# Shaping a minibinder for a DUF4911 protein

The target is a DUF4911 domain-containing protein from an unclassified member of the Bdellovibrionales, and the sequence used here may be a single domain of it.

Target sequence: MVSAIKKIIRVRKEDSAYVYFILESYEGITSYSTLDHRSGALYRDLELSIPPDFLSETEALLERLGDLVHELPAGAGDSAASGSG

The binder is an 87-residue minibinder with this starting sequence: MAEKIERIIEEIKKASEEEFKRLLIELDNLLKEFAREKIEEKGGKDERLKKLFTLYHELKKKIKKGEMSPEEAFFILSEIADIAINN

In silico complex, binder last:
Amino acid sequence: MVSAIKKIIRVRKEDSAYVYFILESYEGITSYSTLDHRSGALYRDLELSIPPDFLSETEALLERLGDLVHELPAGAGDSAASGSG
Amino acid sequence: MAEKIERIIEEIKKASEEEFKRLLIELDNLLKEFAREKIEEKGGKDERLKKLFTLYHELKKKIKKGEMSPEEAFFILSEIADIAINN
């Protein structure tokens, strides 16, 4: 068994409590941690930790959530893009 | 699953203050199961689900503050049950 797969998603602040409850309802296939955000930000970023055996199910969940969630690219901390962008 | 949610809500309406908190934990578990069922059926953008969980969030906030009147709790719980049954 390999390590958990990490995904970063962004949600609007106004939807965050709903999205948190949904993810907690699926804690058997994925877990999440809230990431830091700027004071006053209108979004929240979450890091999902996904067991590889449940990747397809987690991706299906994210698809059902539709545009409530926006998956950020791998390396969203911008180690390649220097943070000025 | 909606019938179980309605039943636990009726028990909450009859509960002592001590039982109320315990029954809310059970309701929380039932609502998680209900959410999974409905997300898989309808997707996550259903406005009725968002309303249900917004109401549930408000209920939990008032319980945490110790500011729950029986009348207000009954009203919120009844709305949650209505949404669950009609979904």

The site is mostly helical. One stretch of the target presents aromatic Y18, F21 and Y26, aliphatic I22, small polar S25, and acidic D15 and E24. A second stretch, from L61 to L68, mixes leucines with charged residues. The binder faces this surface with its second and third helices and the loop between them.

All structures here are models, and every effect on binding is a prediction drawn from them rather than a measurement. Each variant is built on, and compared with, the working design, meaning the best one so far. Its changes are carried forward only if it improves on that design.

## 1. L31Y + E40W

L31Y + E40W is predicted to be harmful. In the starting binder, L31 rests against target F21, while E40 only grazes target Y26 and R64. Both replacements are bulky aromatics, so crowding is possible, but the variant has no reliable placement on the target from which to check.

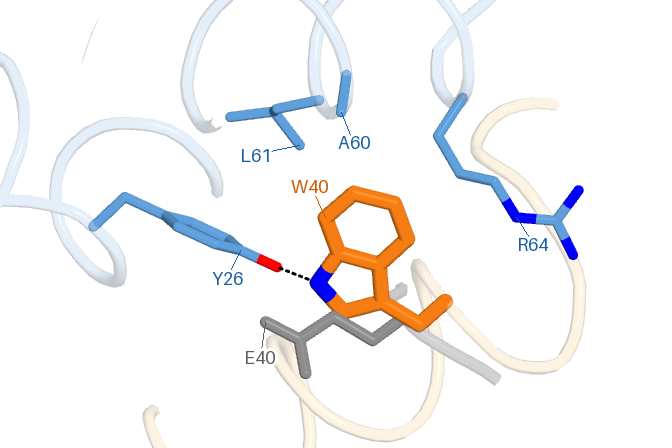
E40W near target Y26, L61 and R64, with the old side chain in gray, the new one in orange and target residues in blue. Dashes in these pictures mark polar contacts in a single prediction; some don't hold up in repeat predictions, and the text doesn't count them.

## 2. R36Q + K50I

R36Q + K50I is predicted to be harmless, though no improvement, and is not kept. Binder Q36 preserves arginine's hydrogen bond to the target S25 backbone and still lies against target Y26, but the backbone hydrogen bond to Y26 goes. At binder position 50, a salt bridge with target D15 gives way to packing against D15 and L68, while contact with Y18 remains.

Elsewhere, binder E40 gains a hydrogen bond to target Y26, and binder G44 loses one to target Y18. Gains and losses may roughly cancel.

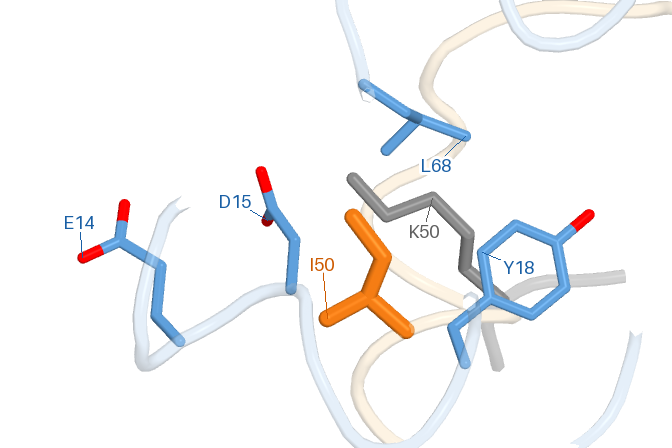
K50I beside target D15, Y18 and L68.

## 3. R36D + E40R

The prediction for R36D + E40R is harmful, with no dependable bound structure. Aspartate is probably too short to reproduce binder R36's contacts with target S25 and Y26, and the new R40 could put positive charge near target R64. Either might contribute.

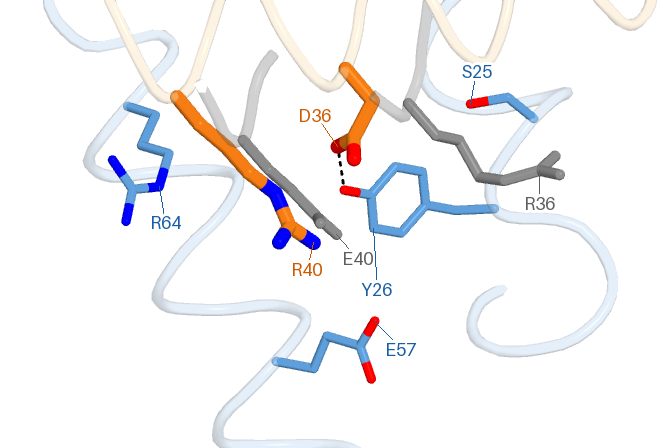
R36D + E40R with target S25, Y26, E57 and R64.

## 4. K32Q + E40L

K32Q + E40L is predicted to be very harmful. Binder K32 lies against target F21 and S25, a reminder that lysine's hydrocarbon stem can serve as a packing surface. Glutamine shortens that stem, and leucine removes a charge at the interface edge. The variant's position is too uncertain to tell which matters.

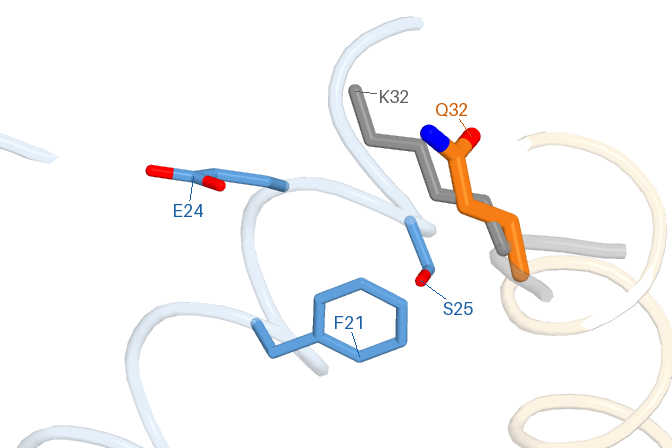
K32Q next to target F21, E24 and S25.

## 5. K32Y + G44W

For K32Y + G44W, the predicted harm is large, and no credible complex emerges. Binder G44, in the loop, uses its backbone to hydrogen-bond with target Y18 and the backbone of target R64. Glycine permits close approaches and turns that tryptophan may not. The tyrosine at binder position 32 also alters the surface offered to target F21 and S25.

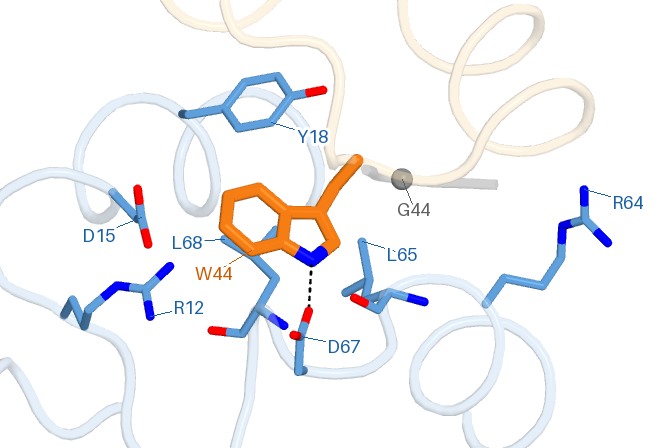
G44W among target D15, Y18, R64, L65 and L68.

## 6. I39Y + G43D

I39Y + G43D is expected to be harmful. Binder I39 nestles against target I22, Y26 and R64, where a longer, polar-tipped ring may fit poorly. Binder G43 only brushes target R64. An aspartate could in principle pair with that arginine, but there is no trustworthy model to show it doing so.

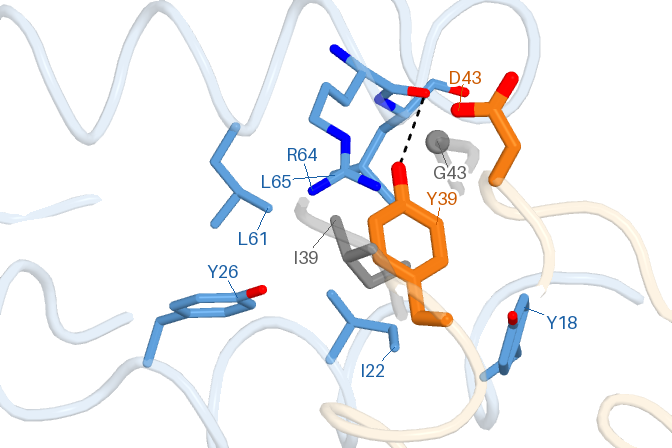
I39Y + G43D with target I22, Y26, L61 and R64.

## 7. K32H + E40L

With K32H + E40L, the predicted effect is harmful, and the binder's placement is unclear. Histidine replaces the flexible chain that meets target F21 and S25 with a short, rigid ring. The penalty is milder than in variant 4, which shares E40L, suggesting that histidine is less disruptive than glutamine in this pairing.

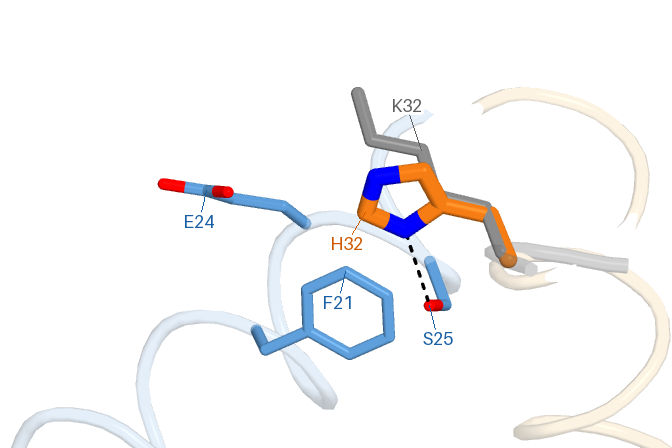
K32H facing target F21, E24 and S25.

## 8. K32N + E40Y

K32N + E40Y is predicted to do a great deal of harm. Asparagine offers little hydrocarbon to replace lysine's contact with target F21, and tyrosine adds bulk where binder E40 skims target Y26 and R64. Without a convincing bound model, these remain possible explanations only.

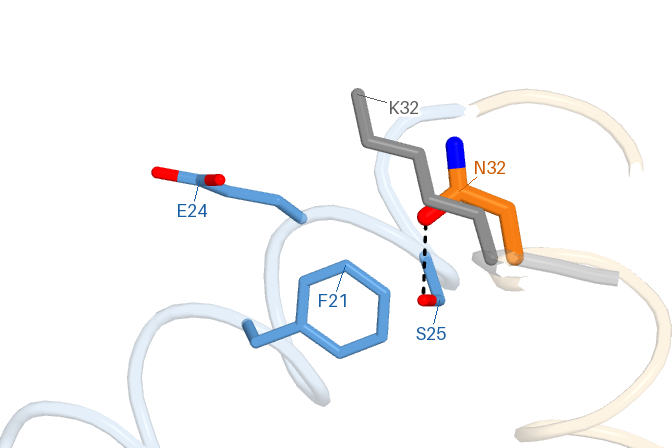
K32N alongside target F21, E24 and S25.

## 9. I39K + L49V

The pair I39K + L49V is predicted to be strongly harmful and leaves the binding geometry unresolved. Lysine brings a positive charge to a position that touches nonpolar target I22 and positive R64. Valine shortens binder L49, which leans on target Y18. Both could weaken the nonpolar packing.

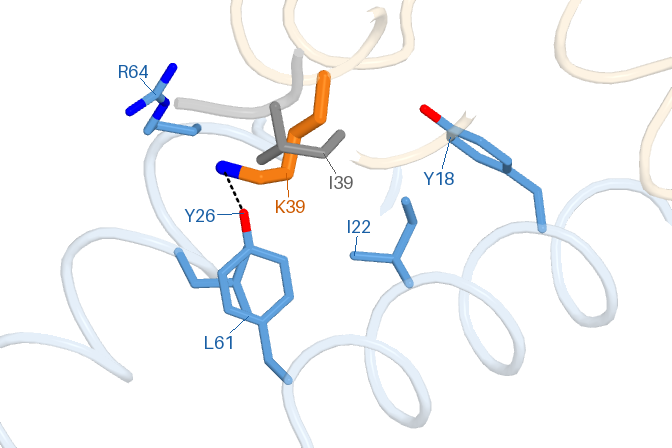
I39K near target I22, Y26, L61 and R64.

## 10. L49R + F53R

A large harmful effect is predicted for L49R + F53R, which finds no reliable fit. Binder L49 and F53 both cover target Y18, and F53 also meets F21. Arginine can stack on aromatic rings, but burying two charges in this nonpolar patch would probably cost more than stacking returns.

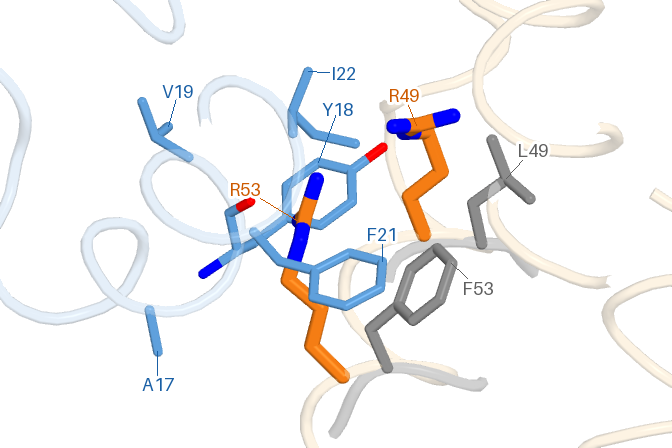
L49R + F53R, laid onto the earlier design's pose, with target A17, Y18, F21 and I22.

## 11. K32L + K45E

K32L + K45E comes out as harmful in the prediction. Binder K45 forms a salt bridge with target D67 and touches L68, so reversing its charge could turn attraction into repulsion. Leucine at binder position 32 looks chemically reasonable beside target F21, but the complex is too uncertain to assess it separately.

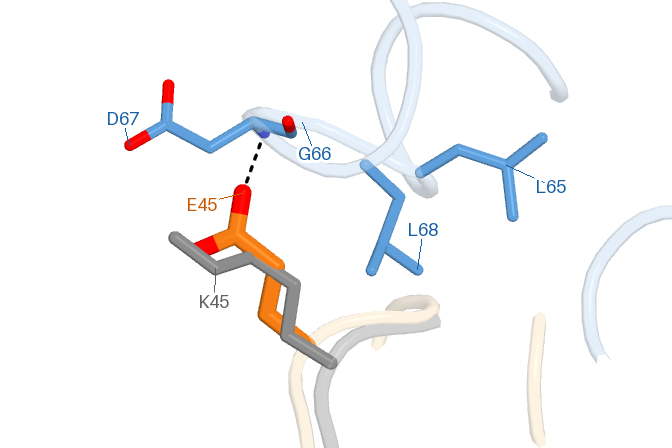
K45E beside target L65, D67 and L68.

## 12. K32L + E40N

K32L + E40N is predicted to be severely harmful. Leucine again replaces the lysine lying on target F21 and S25, while asparagine shortens and neutralizes binder E40. The slight contact E40 makes with the target does not explain so large a loss, and the variant yields no well-defined interface to inspect.

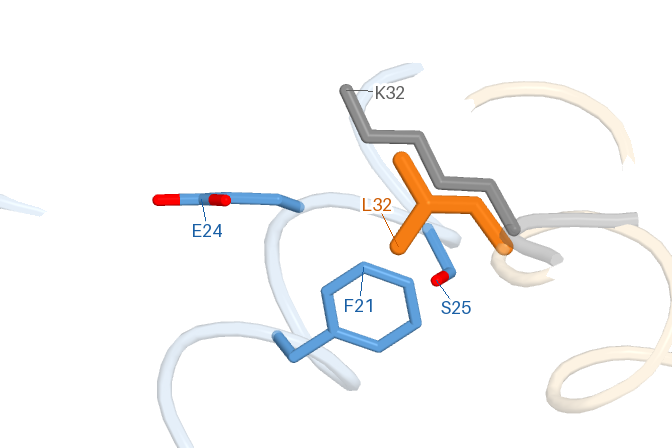
K32L, laid onto the earlier design's pose, near target F21, E24 and S25.

## 13. A35I + R36V

A35I + R36V is predicted to be helpful and becomes the working design. Binder A35 touches only target F21, whereas I35 also reaches Y18 and I22. Binder V36 still rests on target S25 and Y26 but lacks the hydrogen bonds seen with arginine. Binder K45 shifts its packing from target L68 to D67.

Fuller nonpolar packing at position 35 plausibly outweighs the lost hydrogen bonds, although neither change is tested alone.

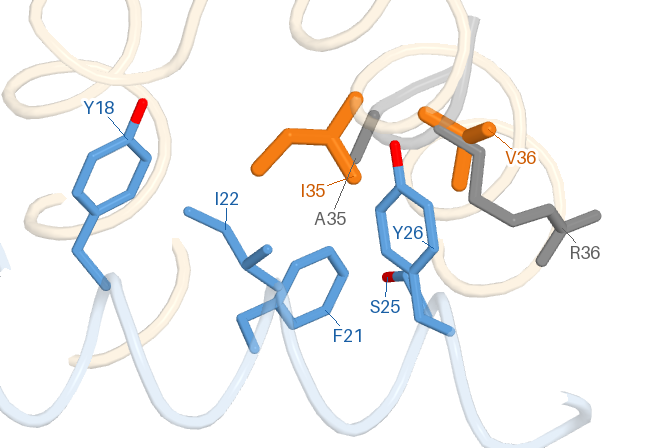
A35I + R36V against target Y18, F21, I22, S25 and Y26.

## 14. F53L + T54E

F53L + T54E is predicted to be highly harmful, and the binder has no clear placement. Leucine reduces the side chain covering target Y18 and F21. Glutamate adds a charge at binder position 54, where threonine makes no consistent target contact. The existing contacts cannot say which change is responsible.

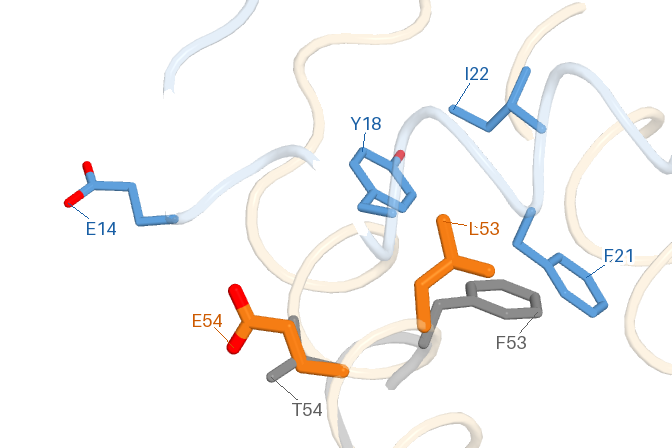
F53L + T54E, laid onto the earlier design's pose, with target E14, Y18, F21 and I22.

## 15. K32Q + I39Y

The predicted effect of K32Q + I39Y is very harmful. In the working design, binder K32 touches target F21 and S25, and binder I39 touches target R64. Both replacements have appeared in unfavorable pairs already, and together they again give no dependable complex, so their separate effects remain unknown.

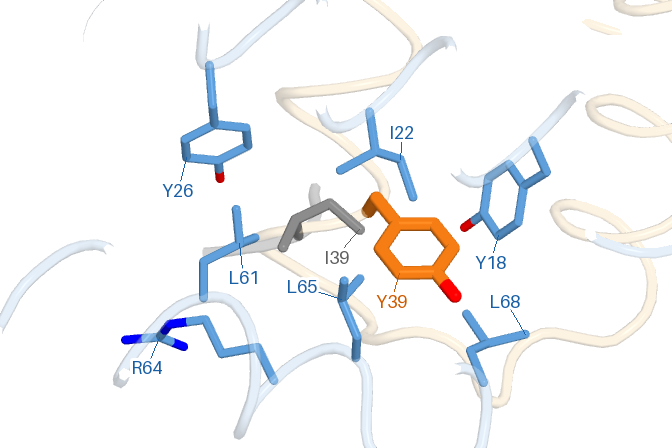
I39Y, laid onto the earlier design's pose, among target I22, Y26, L61, R64 and L65.

## 16. I35T + F53L

For I35T + F53L, the prediction is helpful, and both changes join the working design. Binder T35 keeps contact with target I22, gives up Y18 and F21, and picks up S25. Binder L53 covers target Y18 and F21 as phenylalanine did. Binder I39 regains target Y26, while binder K45 eases away from target D67.

Two smaller side chains may let the helices settle better, though the contacts do not establish this. F53L is evidently acceptable here, so the loss in variant 14 may reflect T54E or leucine's pairing with I35.

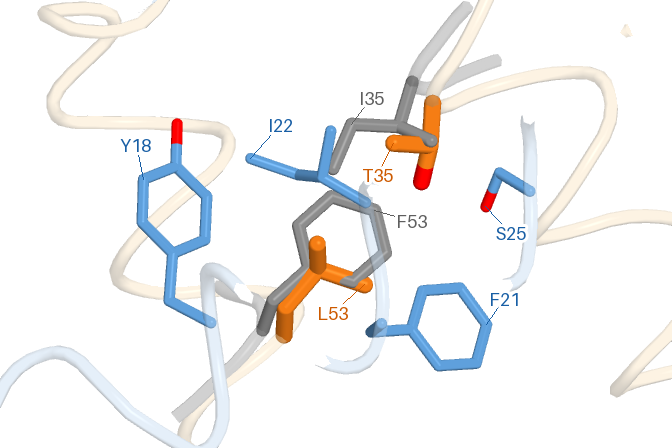
I35T + F53L with target Y18, F21, I22 and S25.

## 17. K45L + Y56H

K45L + Y56H is expected to be very harmful, with the bound arrangement left in doubt. Binder K45 now makes only glancing contact with target D67, though its charge may still matter. Binder Y56 lies against target F21, and the smaller, more polar histidine may cover that ring less well.

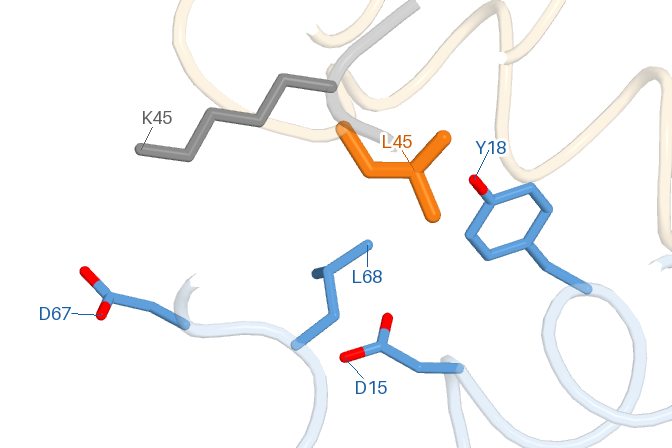
K45L near target D15, Y18, D67 and L68.

## 18. V36R + K60R

V36R + K60R is predicted to be helpful and is carried forward. Restoring binder R36 keeps the packing on target S25 and Y26 and recovers the hydrogen bond to the S25 backbone and the backbone hydrogen bond with Y26. Binder K60 scarcely reaches target F21, but R60 lies against it and forms a salt bridge with target E24.

Nearby, binder T35 gains contact with target F21, and binder I39 exchanges target Y26 and R64 for L65. Each arginine combines packing with polar bonding, so both may contribute.

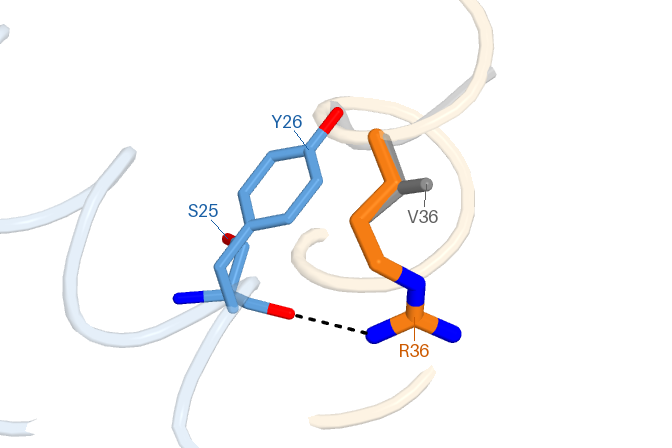
V36R beside target S25 and Y26.

## 19. D28E + I39L

D28E + I39L is predicted to be markedly harmful and is not kept. Binder D28 only grazes target F21. The longer E28 packs against it but brings negative charge close to target E24. Binder L39 keeps isoleucine's contact with target I22 and trades L65 for Y26.

Target Y26 loses its hydrogen bonds with binder R36 and E40, and binder R60 comes off target F21. Charge repulsion and altered packing could both underlie the loss.

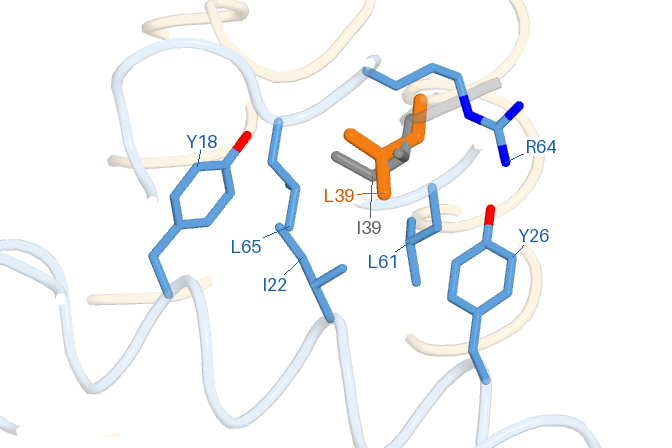
I39L among target I22, Y26, L61, R64 and L65.

## The final design

The best design overall is variant 18, which differs from the start by A35T + F53L + K60R. It is predicted to be far better than the starting binder, and its interface is modelled with confidence.

Final sequence: MAEKIERIIEEIKKASEEEFKRLLIELDNLLKEFTREKIEEKGGKDERLKKLLTLYHELRKKIKKGEMSPEEAFFILSEIADIAINN

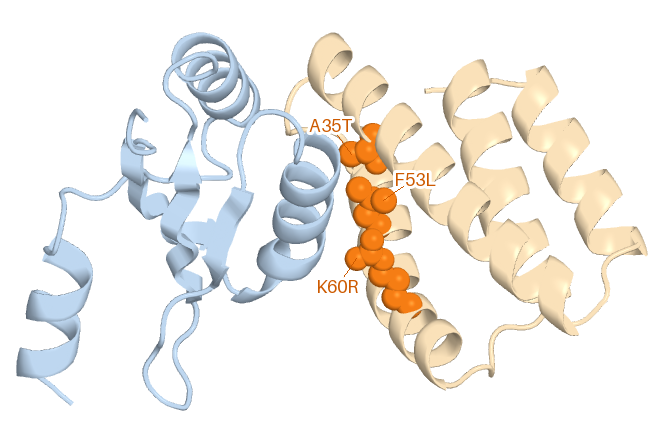
The whole final complex, with the target in pale blue, the binder in pale orange and the side chains that differ from the start as orange spheres.

## What this target wants from a binder

The predictions favor close coverage of target Y18, F21 and I22. Binder L49 and L53 supply nonpolar surface for Y18, while L31, L53, Y56 and the stem of K32 surround F21. Position 35 suits a compact, branched side chain, with threonine fitting alongside L53. Isoleucine is favored at position 39, against target I22 and L65, and binder H57 adds contact with target A17.

Around this patch, the models favor side chains that can make polar bonds. Binder R36 hydrogen-bonds to the target S25 backbone, E40 bonds to target Y26, and K50 and R60 pair with target D15 and E24. Positions 36 and 50 show some tolerance, since Q36 with I50 is predicted to be harmless. Glycine at binder position 44 lets the loop backbone bond with target Y18 and R64.

The predictions argue against charges at binder positions 39, 49 and 53, bulk at G44, and added negative charge near target E24 or D67. Every variant that replaces binder K32, I39, E40 or K45 fares worse. Because all changes come in pairs, and most unfavorable variants lack a reliable structure, these are cautions about combinations rather than proof against any single change.